# Antibody side chains at a mixed site on nuclear transport factor 2B

A surface that mixes charged, polar and greasy side chains poses a chemical problem: a binder must cover the nonpolar parts while replacing the water it strips from the polar ones. This series of antibody Fv variants faced such a site on nuclear transport factor 2B from seed plants.

Target: MDADALAKAFVEHYYTTFDNNRAGLVNLYQDSSLLTFEGQKIQGAQNIVAKLTSLPFNQCLHSITTVDCQPSSAPNGMLVFVSGNLQLAGEQHALKFSQMFHLLPTPQGSYYVSNDIFRLNYA

Starting Fv: VH: QVQLVQSGAEVKKPGASVKVSCKASGYTFTDHGINWVRQAPGQGLEWMGWINPRNGNTDYAQKVQGRVTMTADTSTSTAYMDLRSLRSDDTAVYYCARNYYDFDYDYIDVWGQGTTVTVSS VL: DIVMTQTPLSLSVTPGQPASISCKSSQSLLYYDRKNYLYWYLQKPGQPPQLLIYEASNRFSGVPDRFSGSGSGTDFTLKISRVEAEDVGIYYCMQYRSRPDTFGQGTKVEIK

In silico complex, binder last:
Amino acid sequence: MDADALAKAFVEHYYTTFDNNRAGLVNLYQDSSLLTFEGQKIQGAQNIVAKLTSLPFNQCLHSITTVDCQPSSAPNGMLVFVSGNLQLAGEQHALKFSQMFHLLPTPQGSYYVSNDIFRLNYA
Amino acid sequence: QVQLVQSGAEVKKPGASVKVSCKASGYTFTDHGINWVRQAPGQGLEWMGWINPRNGNTDYAQKVQGRVTMTADTSTSTAYMDLRSLRSDDTAVYYCARNYYDFDYDYIDVWGQGTTVTVSS
Amino acid sequence: DIVMTQTPLSLSVTPGQPASISCKSSQSLLYYDRKNYLYWYLQKPGQPPQLLIYEASNRFSGVPDRFSGSGSGTDFTLKISRVEAEDVGIYYCMQYRSRPDTFGQGTKVEIK
């Protein structure tokens, strides 16, 4: 599977899990993982998922507009950049967002999120 | 030049229906929303609903829910508002208004000229 | 529904003098994207409404710089630094942070 196909499959899985079973995202992070969410830094899979599940909305839908992928300098590492819209249940305005993932391989032949940066687009 | 041109004035009896048209020109019709807003004589503005012309999704004010249907015909770039079971308190000027939205902007900028609907027995 | 309350409901202004209109919302209009979904419209006699200010403080294209909007959350103000004859009409604040979209009662501005 080429890098672009892998990135798109990861992105689809990530946001489907986020939107349908957010607690399940814990399996995509590790103790070394770092999330920056709107400038707040959070380390570790449990803390990251606790942050994501504590957001003031329980139901949402991510609609992905673009997915870009590049190999990182880490062996078999992959940078993934996502842009799209986030629709919160009960709200009339979609939120524009960007998110960057740095994916590293696991010993099992899968990937985990080593670095994660999420930003709402204000301008 | 962006324009919304509405159909002409209507006089109706209670219990009848009215269908107001709003023809858009000067922009890509499916890229922006259409609001419907009414104004009773001597009174303020009241939002009635909204339609997304691309997919037909609508949202209606509770006061008119069940009596209103908003549609869009993309082949003619025309929005419609159908208000049924008319009452005397539906007497108003009815406006369509474009909800311009893109990555940078979200506002209601262009209004039709208004359509007077009079409901009297 | 978010209730929008304008004050005053009527304002008589000597030409060249400033005017100020208050709009208060029953709930915060600030959204997660850091925008206040508050808008100001002018309805001149016999005309449909026209947009003056979007997102609380931004002048719409072609609107003179004598118009300014300010405020955040629940308290908003429209100011006209020097009222001109062409500014006569009814001013409405409007929100669409949340459906249904709602308008203030209107403020009639006239020249005395």

The site combined a target loop, Gly90 to His93, with strand residues including Leu88, Leu95 and Lys96. Numbering is sequential along each chain, and antibody residues are marked VH or VL.

Each design was built on the best so far, called the reference, and compared with it. All structures and effects on binding were computed, not measured.

## VL Tyr31Leu and Asp33Asn

This pair scored below the starting Fv, which remained the reference. VL Tyr31 had lain against target Glu91, His93 and Leu95 and hydrogen-bonded to the His93 backbone, while VL Asp33 touched Leu95. The variant could not be placed reliably, but leucine lacks both the ring and the hydroxyl, a plausible cost.

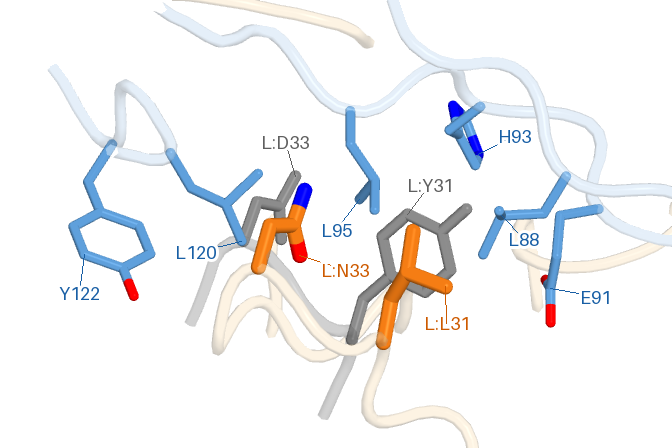
VL Tyr31Leu and Asp33Asn, old side chains gray and new ones orange, with target Glu91, His93 and Leu95 in blue. Only one of the repeated predictions is pictured each time, with dashes for its possible hydrogen bonds; the discussion ignores those that don't recur across predictions.

## VL Tyr32Leu and Tyr96Asp

These changes were predicted to improve binding and were carried forward. VL Leu32 kept the tyrosine's contact with target Leu95, though not with Pro56 or Leu88. VL Asp96 gave up packing against target Gln92 and His93 but retained a backbone hydrogen bond to His93. Elsewhere, VL Arg34 lost its salt bridge to target Glu38. These losses did not explain the gain.

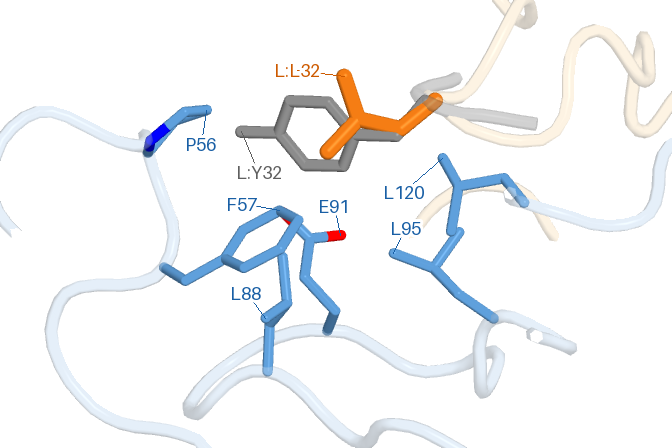
VL Tyr32Leu with target Pro56, Leu88 and Leu95.

## VL Tyr31Trp and Asp33Tyr

The design scored far below the reference and was dropped. Both original residues had touched target Leu95, and larger rings may have crowded that patch, although no dependable model showed where they went.

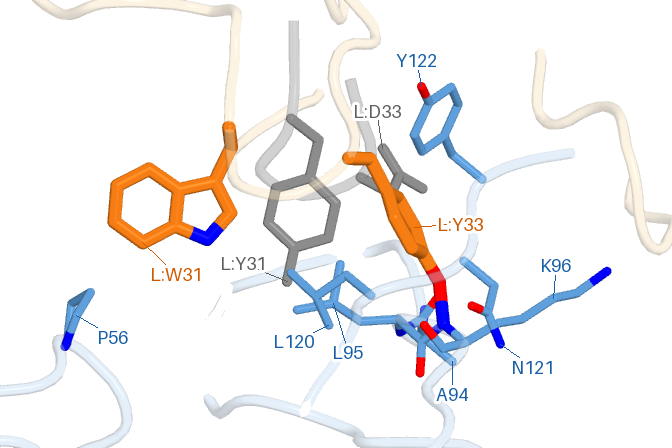
VL Tyr31Trp and Asp33Tyr with target Leu95, Leu120 and Tyr122.

## VH Tyr101Lys and Phe103Asp

Predicted binding improved, making this the new reference. In CDR-H3, neither residue at VH 101 made a lasting target contact. VH Asp103 lost the phenylalanine's packing against target Lys96 but kept the backbone hydrogen bond. An acid beside a lysine may have helped, though the two changes were not separated.

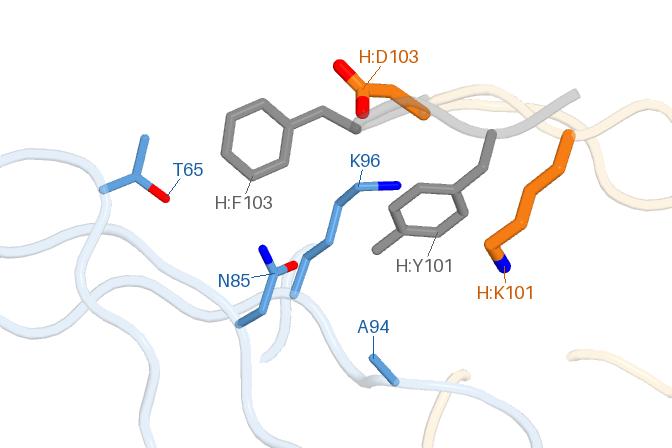
VH Tyr101Lys and Phe103Asp with target Ala94 and Lys96.

## VL Asp33Gly and Tyr37Leu

This combination was predicted to impair binding severely and was set aside. VL Asp33 had rested against target Leu95, and VL Tyr37 against target His93. No trustworthy complex emerged. Glycine may have loosened CDR-L1, or leucine may have been a poor substitute for a ring beside histidine.

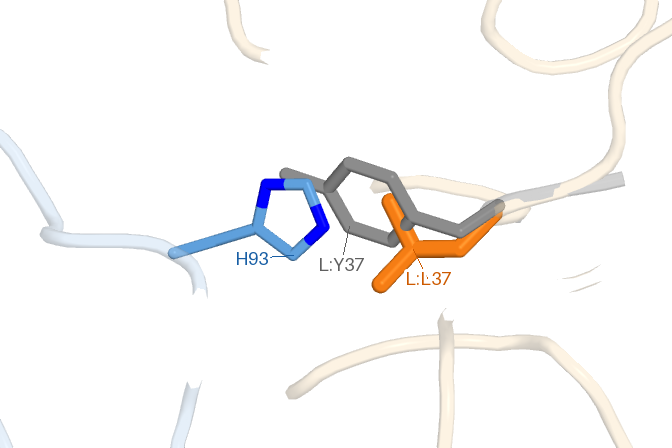
VL Tyr37Leu with target His93.

## VL Ser98Arg and Arg99Thr

The pair scored above the reference and replaced it. Where VL Ser98 had only grazed target Gln92, arginine formed a salt bridge with target Glu91. VL Thr99 still touched Gln92 but lost the hydrogen bond.

Neighbors gained contacts too: VH Asp106 packed against target His93, VL Tyr31 reached target Leu88, and VL Arg97 bonded backbone to backbone with Gln92. The benefit may therefore have been spread across the interface.

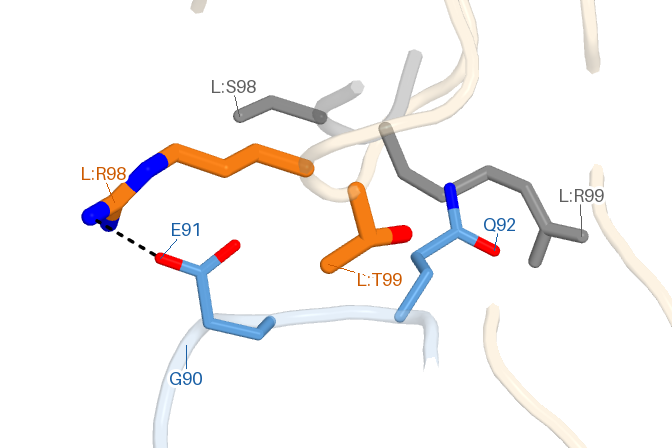
VL Ser98Arg and Arg99Thr with target Gly90, Glu91 and Gln92.

## VL Asp96Tyr and Arg98Gln

These changes scored far below the reference, which stood. By now VL Asp96 hydrogen-bonded to target His93 through its side chain, and to Gln92 and His93 through its backbone. Tyrosine packed against both but kept only the backbone bond to His93. VL Gln98 traded the salt bridge with target Glu91 for a backbone bond to Gln92.

The neighbors' recently gained contacts also vanished, and new hydrogen bonds from VL Tyr31 and Thr99 apparently did not compensate.

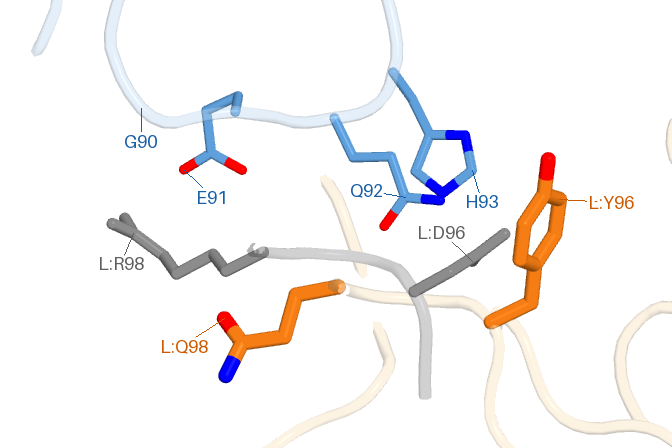
VL Asp96Tyr and Arg98Gln with target Glu91, Gln92 and His93.

## VL Asp96Tyr and Arg98Ser

Predicted binding was again greatly impaired, and neither change was kept. VL Tyr96 preserved the backbone bonds this time, but not the side-chain bond to target His93. VL Ser98 lost the salt bridge and merely brushed target Gln92. Both tyrosine designs suggested that aspartate suited this polar loop better, although both also removed a positive charge at VL 98.

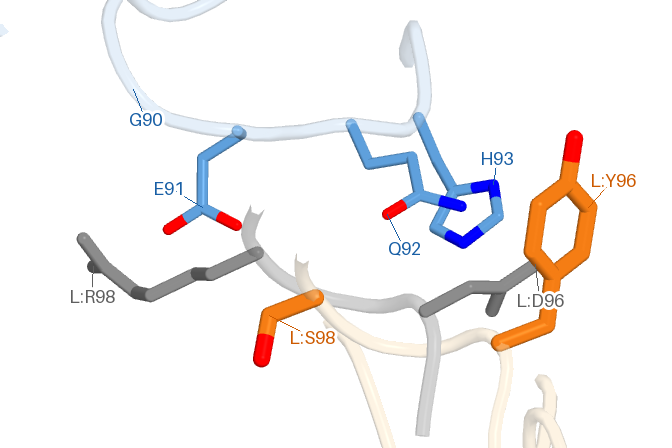
VL Asp96Tyr and Arg98Ser with target Glu91, Gln92 and His93.

## VL Arg98Lys and Thr99Arg

This design scored above the reference and took its place. VL Lys98 only skimmed target Gly90, Glu91 and Gln92, giving up the salt bridge, while the restored VL Arg99 added a hydrogen bond to its packing against Gln92. The bridge from VL 98 thus seemed dispensable, at least with arginine next door.

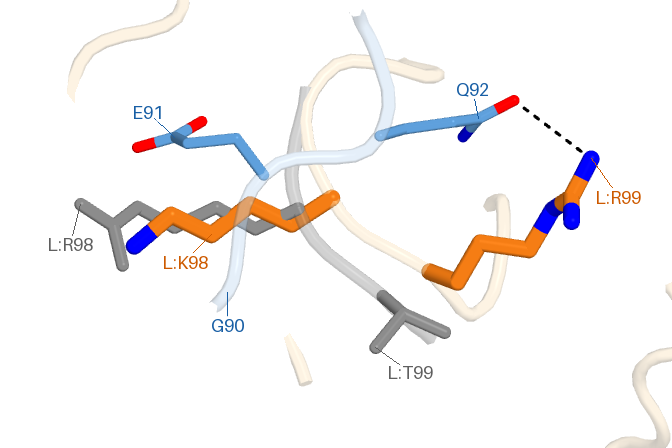
VL Arg98Lys and Thr99Arg with target Gly90, Glu91 and Gln92.

## VH Asp103Ser and VL Tyr31Arg

Together these were predicted to impair binding sharply, so the reference stayed. VH Ser103 kept the backbone bond to target Lys96 but lost the salt bridge that aspartate made in the reference. VL Arg31 gained a salt bridge to target Glu91 and a bond to the His93 backbone, yet lost contact with Leu88. VL Leu32 also shifted from target Leu95 to Phe57. The new polar contacts apparently could not repay the lost charge pair and leucine packing.

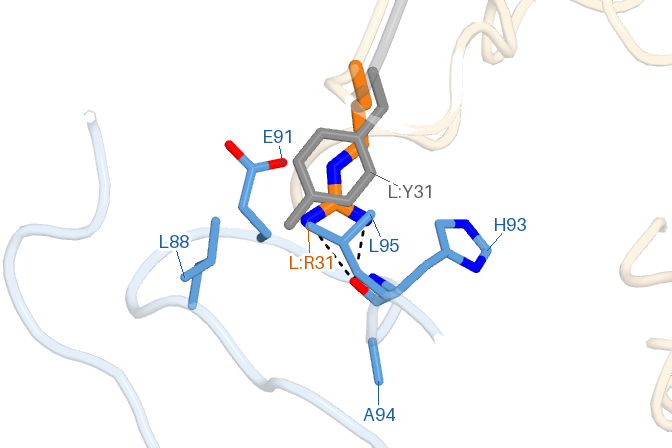
VL Tyr31Arg with target Leu88, Glu91, His93 and Leu95.

## VH Asp104Asn and VL Tyr37Val

The variant scored far below the reference and was discarded. Its binding geometry was uncertain. Since VH Asp104 had no persistent target contact, removing the VL Tyr37 ring from target His93 was the more direct explanation, though an effect on CDR-H3 shape remained possible.

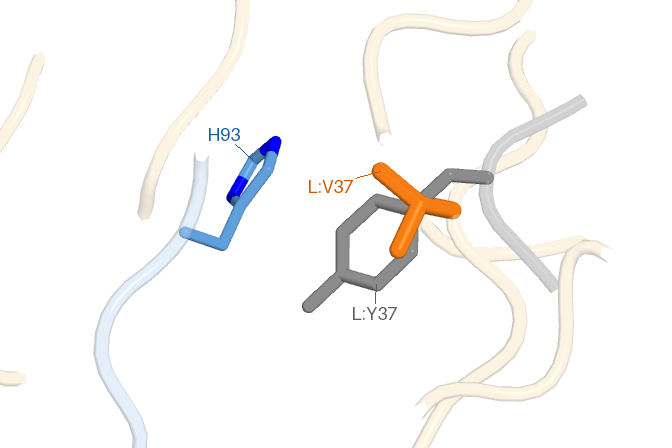
VL Tyr37Val with target His93.

## VL Arg34Tyr and Arg97Lys

Predicted binding was essentially unchanged, and the reference was retained. VL Tyr34 still lay against target Tyr122, without arginine's hydrogen bond. VL Lys97 preserved both the salt bridge to target Glu91 and the backbone bond to Gln92, suggesting that either positive side chain could serve. VL Tyr31 also gained contact with target His93.

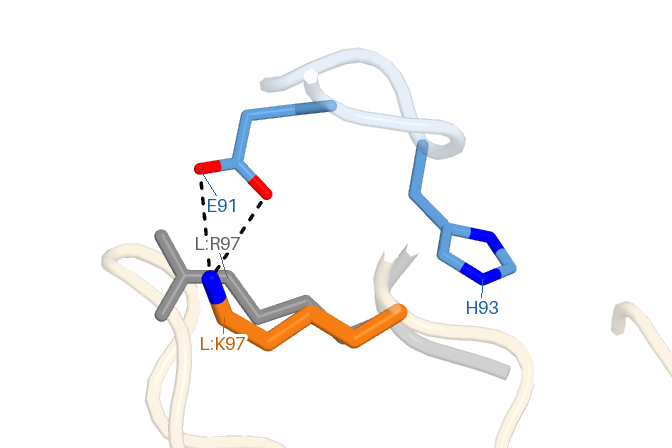
VL Arg97Lys with target Glu91 and His93.

## VL Arg97Ser and Arg99Asn

Replacing both arginines was predicted to impair binding greatly, and the design was dropped. VL Arg97 had paired with target Glu91, and both had hydrogen-bonded to Gln92. The shorter, neutral replacements probably lacked the charge and reach for this loop, though their contacts could not be modelled reliably.

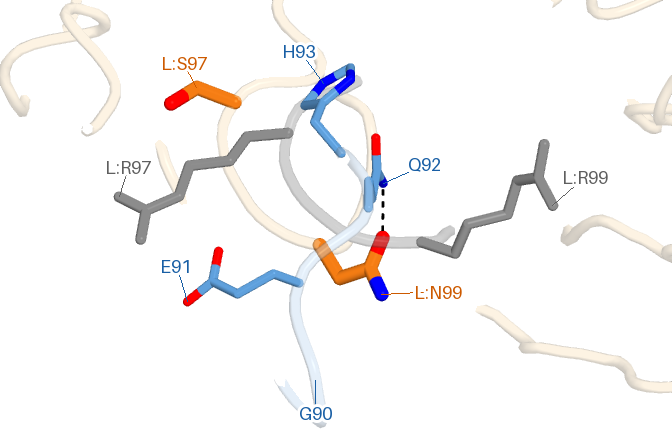
VL Arg97Ser and Arg99Asn with target Glu91 and Gln92.

## VL Tyr31Trp and Asp101Ser

This pair scored far below the reference and went no further. VL Trp31 kept the packing against target Leu88, Glu91 and Leu95 and added a bond to the His93 backbone. VL Ser101, however, lost aspartate's hydrogen bond to target Gln92. Nearby bonds rearranged: VL Asp96 and Arg97 lost their backbone links to Gln92, VL Arg99 gained one, and the Asp96 side chain switched from His93 to Gln92. A disturbed CDR-L3 network was a plausible cause, without clearing the tryptophan.

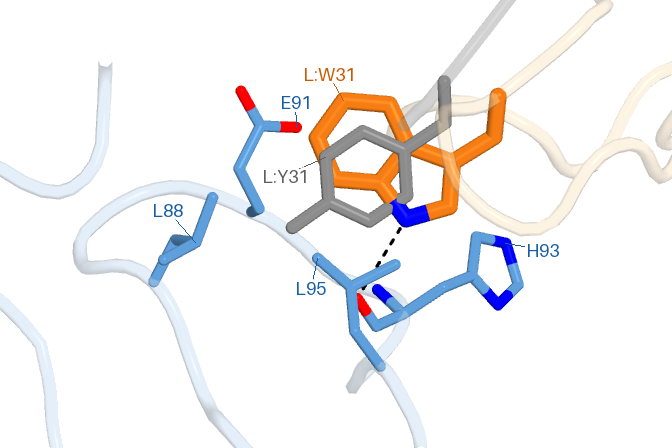
VL Tyr31Trp with target Leu88, Glu91, His93 and Leu95.

## VH Asp104Phe and VL Tyr37Leu

Binding was predicted to be heavily impaired, leaving the reference in place. VH Asp104 had made no stable target contact, whereas VL Tyr37 had touched target His93. As with the other replacements of that tyrosine, no reliable complex was obtained. The pattern implicated the lost ring, although a second change was always present.

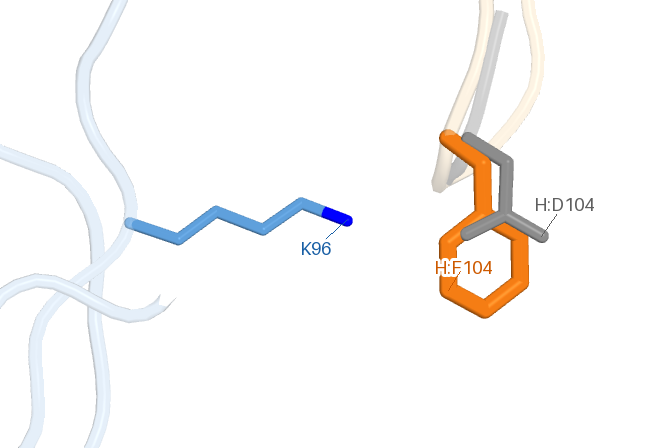
VH Asp104Phe, laid onto the reference pose, with target Lys96.

## VH Asp103Thr and VL Asp101Gly

The design scored below the reference and was not adopted. VH Thr103 held the backbone bond to target Lys96 but could not form the salt bridge. VL Gly101 lost its hold on target Gln92, and hydrogen bonds to Gln92 from VL Arg99 and the VL Asp96 backbone disappeared too. Either missing acid could have contributed.

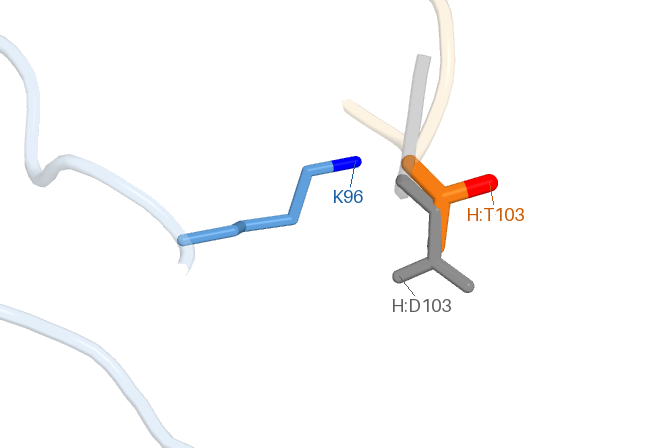
VH Asp103Thr with target Lys96.

## The resulting Fv and what the predictions favored

The best design was the one produced by VL Arg98Lys and Thr99Arg. It scored far above the start, with a confidently modelled interface. Its net changes were VH Tyr101Lys and Phe103Asp, and VL Tyr32Leu, Tyr96Asp and Ser98Lys.

Final Fv: VH: QVQLVQSGAEVKKPGASVKVSCKASGYTFTDHGINWVRQAPGQGLEWMGWINPRNGNTDYAQKVQGRVTMTADTSTSTAYMDLRSLRSDDTAVYYCARNYKDDDYDYIDVWGQGTTVTVSS VL: DIVMTQTPLSLSVTPGQPASISCKSSQSLLYLDRKNYLYWYLQKPGQPPQLLIYEASNRFSGVPDRFSGSGSGTDFTLKISRVEAEDVGIYYCMQDRKRPDTFGQGTKVEIK

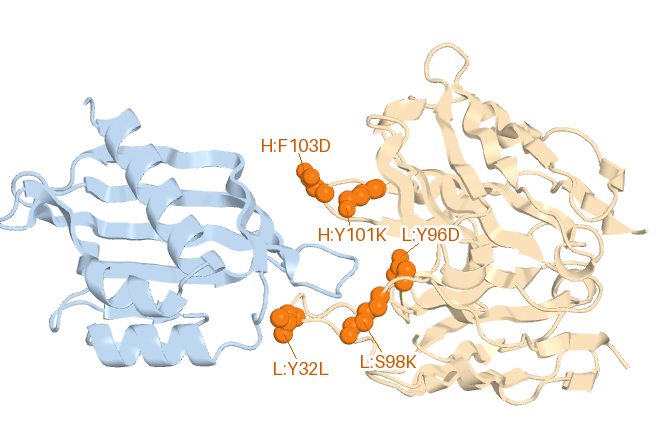
The final complex, target pale blue and Fv pale orange, with side chains that differ from the start as orange spheres.

Because changes came in pairs, preferences at single positions remained inferences. Along the target loop, the predictions favored a polar CDR-L3: arginine or lysine at VL 97 for Glu91, VL Arg99 and Asp101 for Gln92, and VL Asp96 for His93. From CDR-H3, VH Asp106 also held target His93, and an acid at VH 103 complemented target Lys96.

In CDR-L1 they favored packing, with VL Tyr31 over target Leu88 and Leu95, VL Leu32 and Asp33 beside Leu95, and VL Tyr37 against His93. Arginine or tyrosine at VL 34 could cover target Tyr122. The predictions argued against replacing VL Tyr31, putting an aliphatic residue at VL 37 or tyrosine at VL 96, and neutralizing the charged residues that engaged target Glu91, Gln92 and Lys96.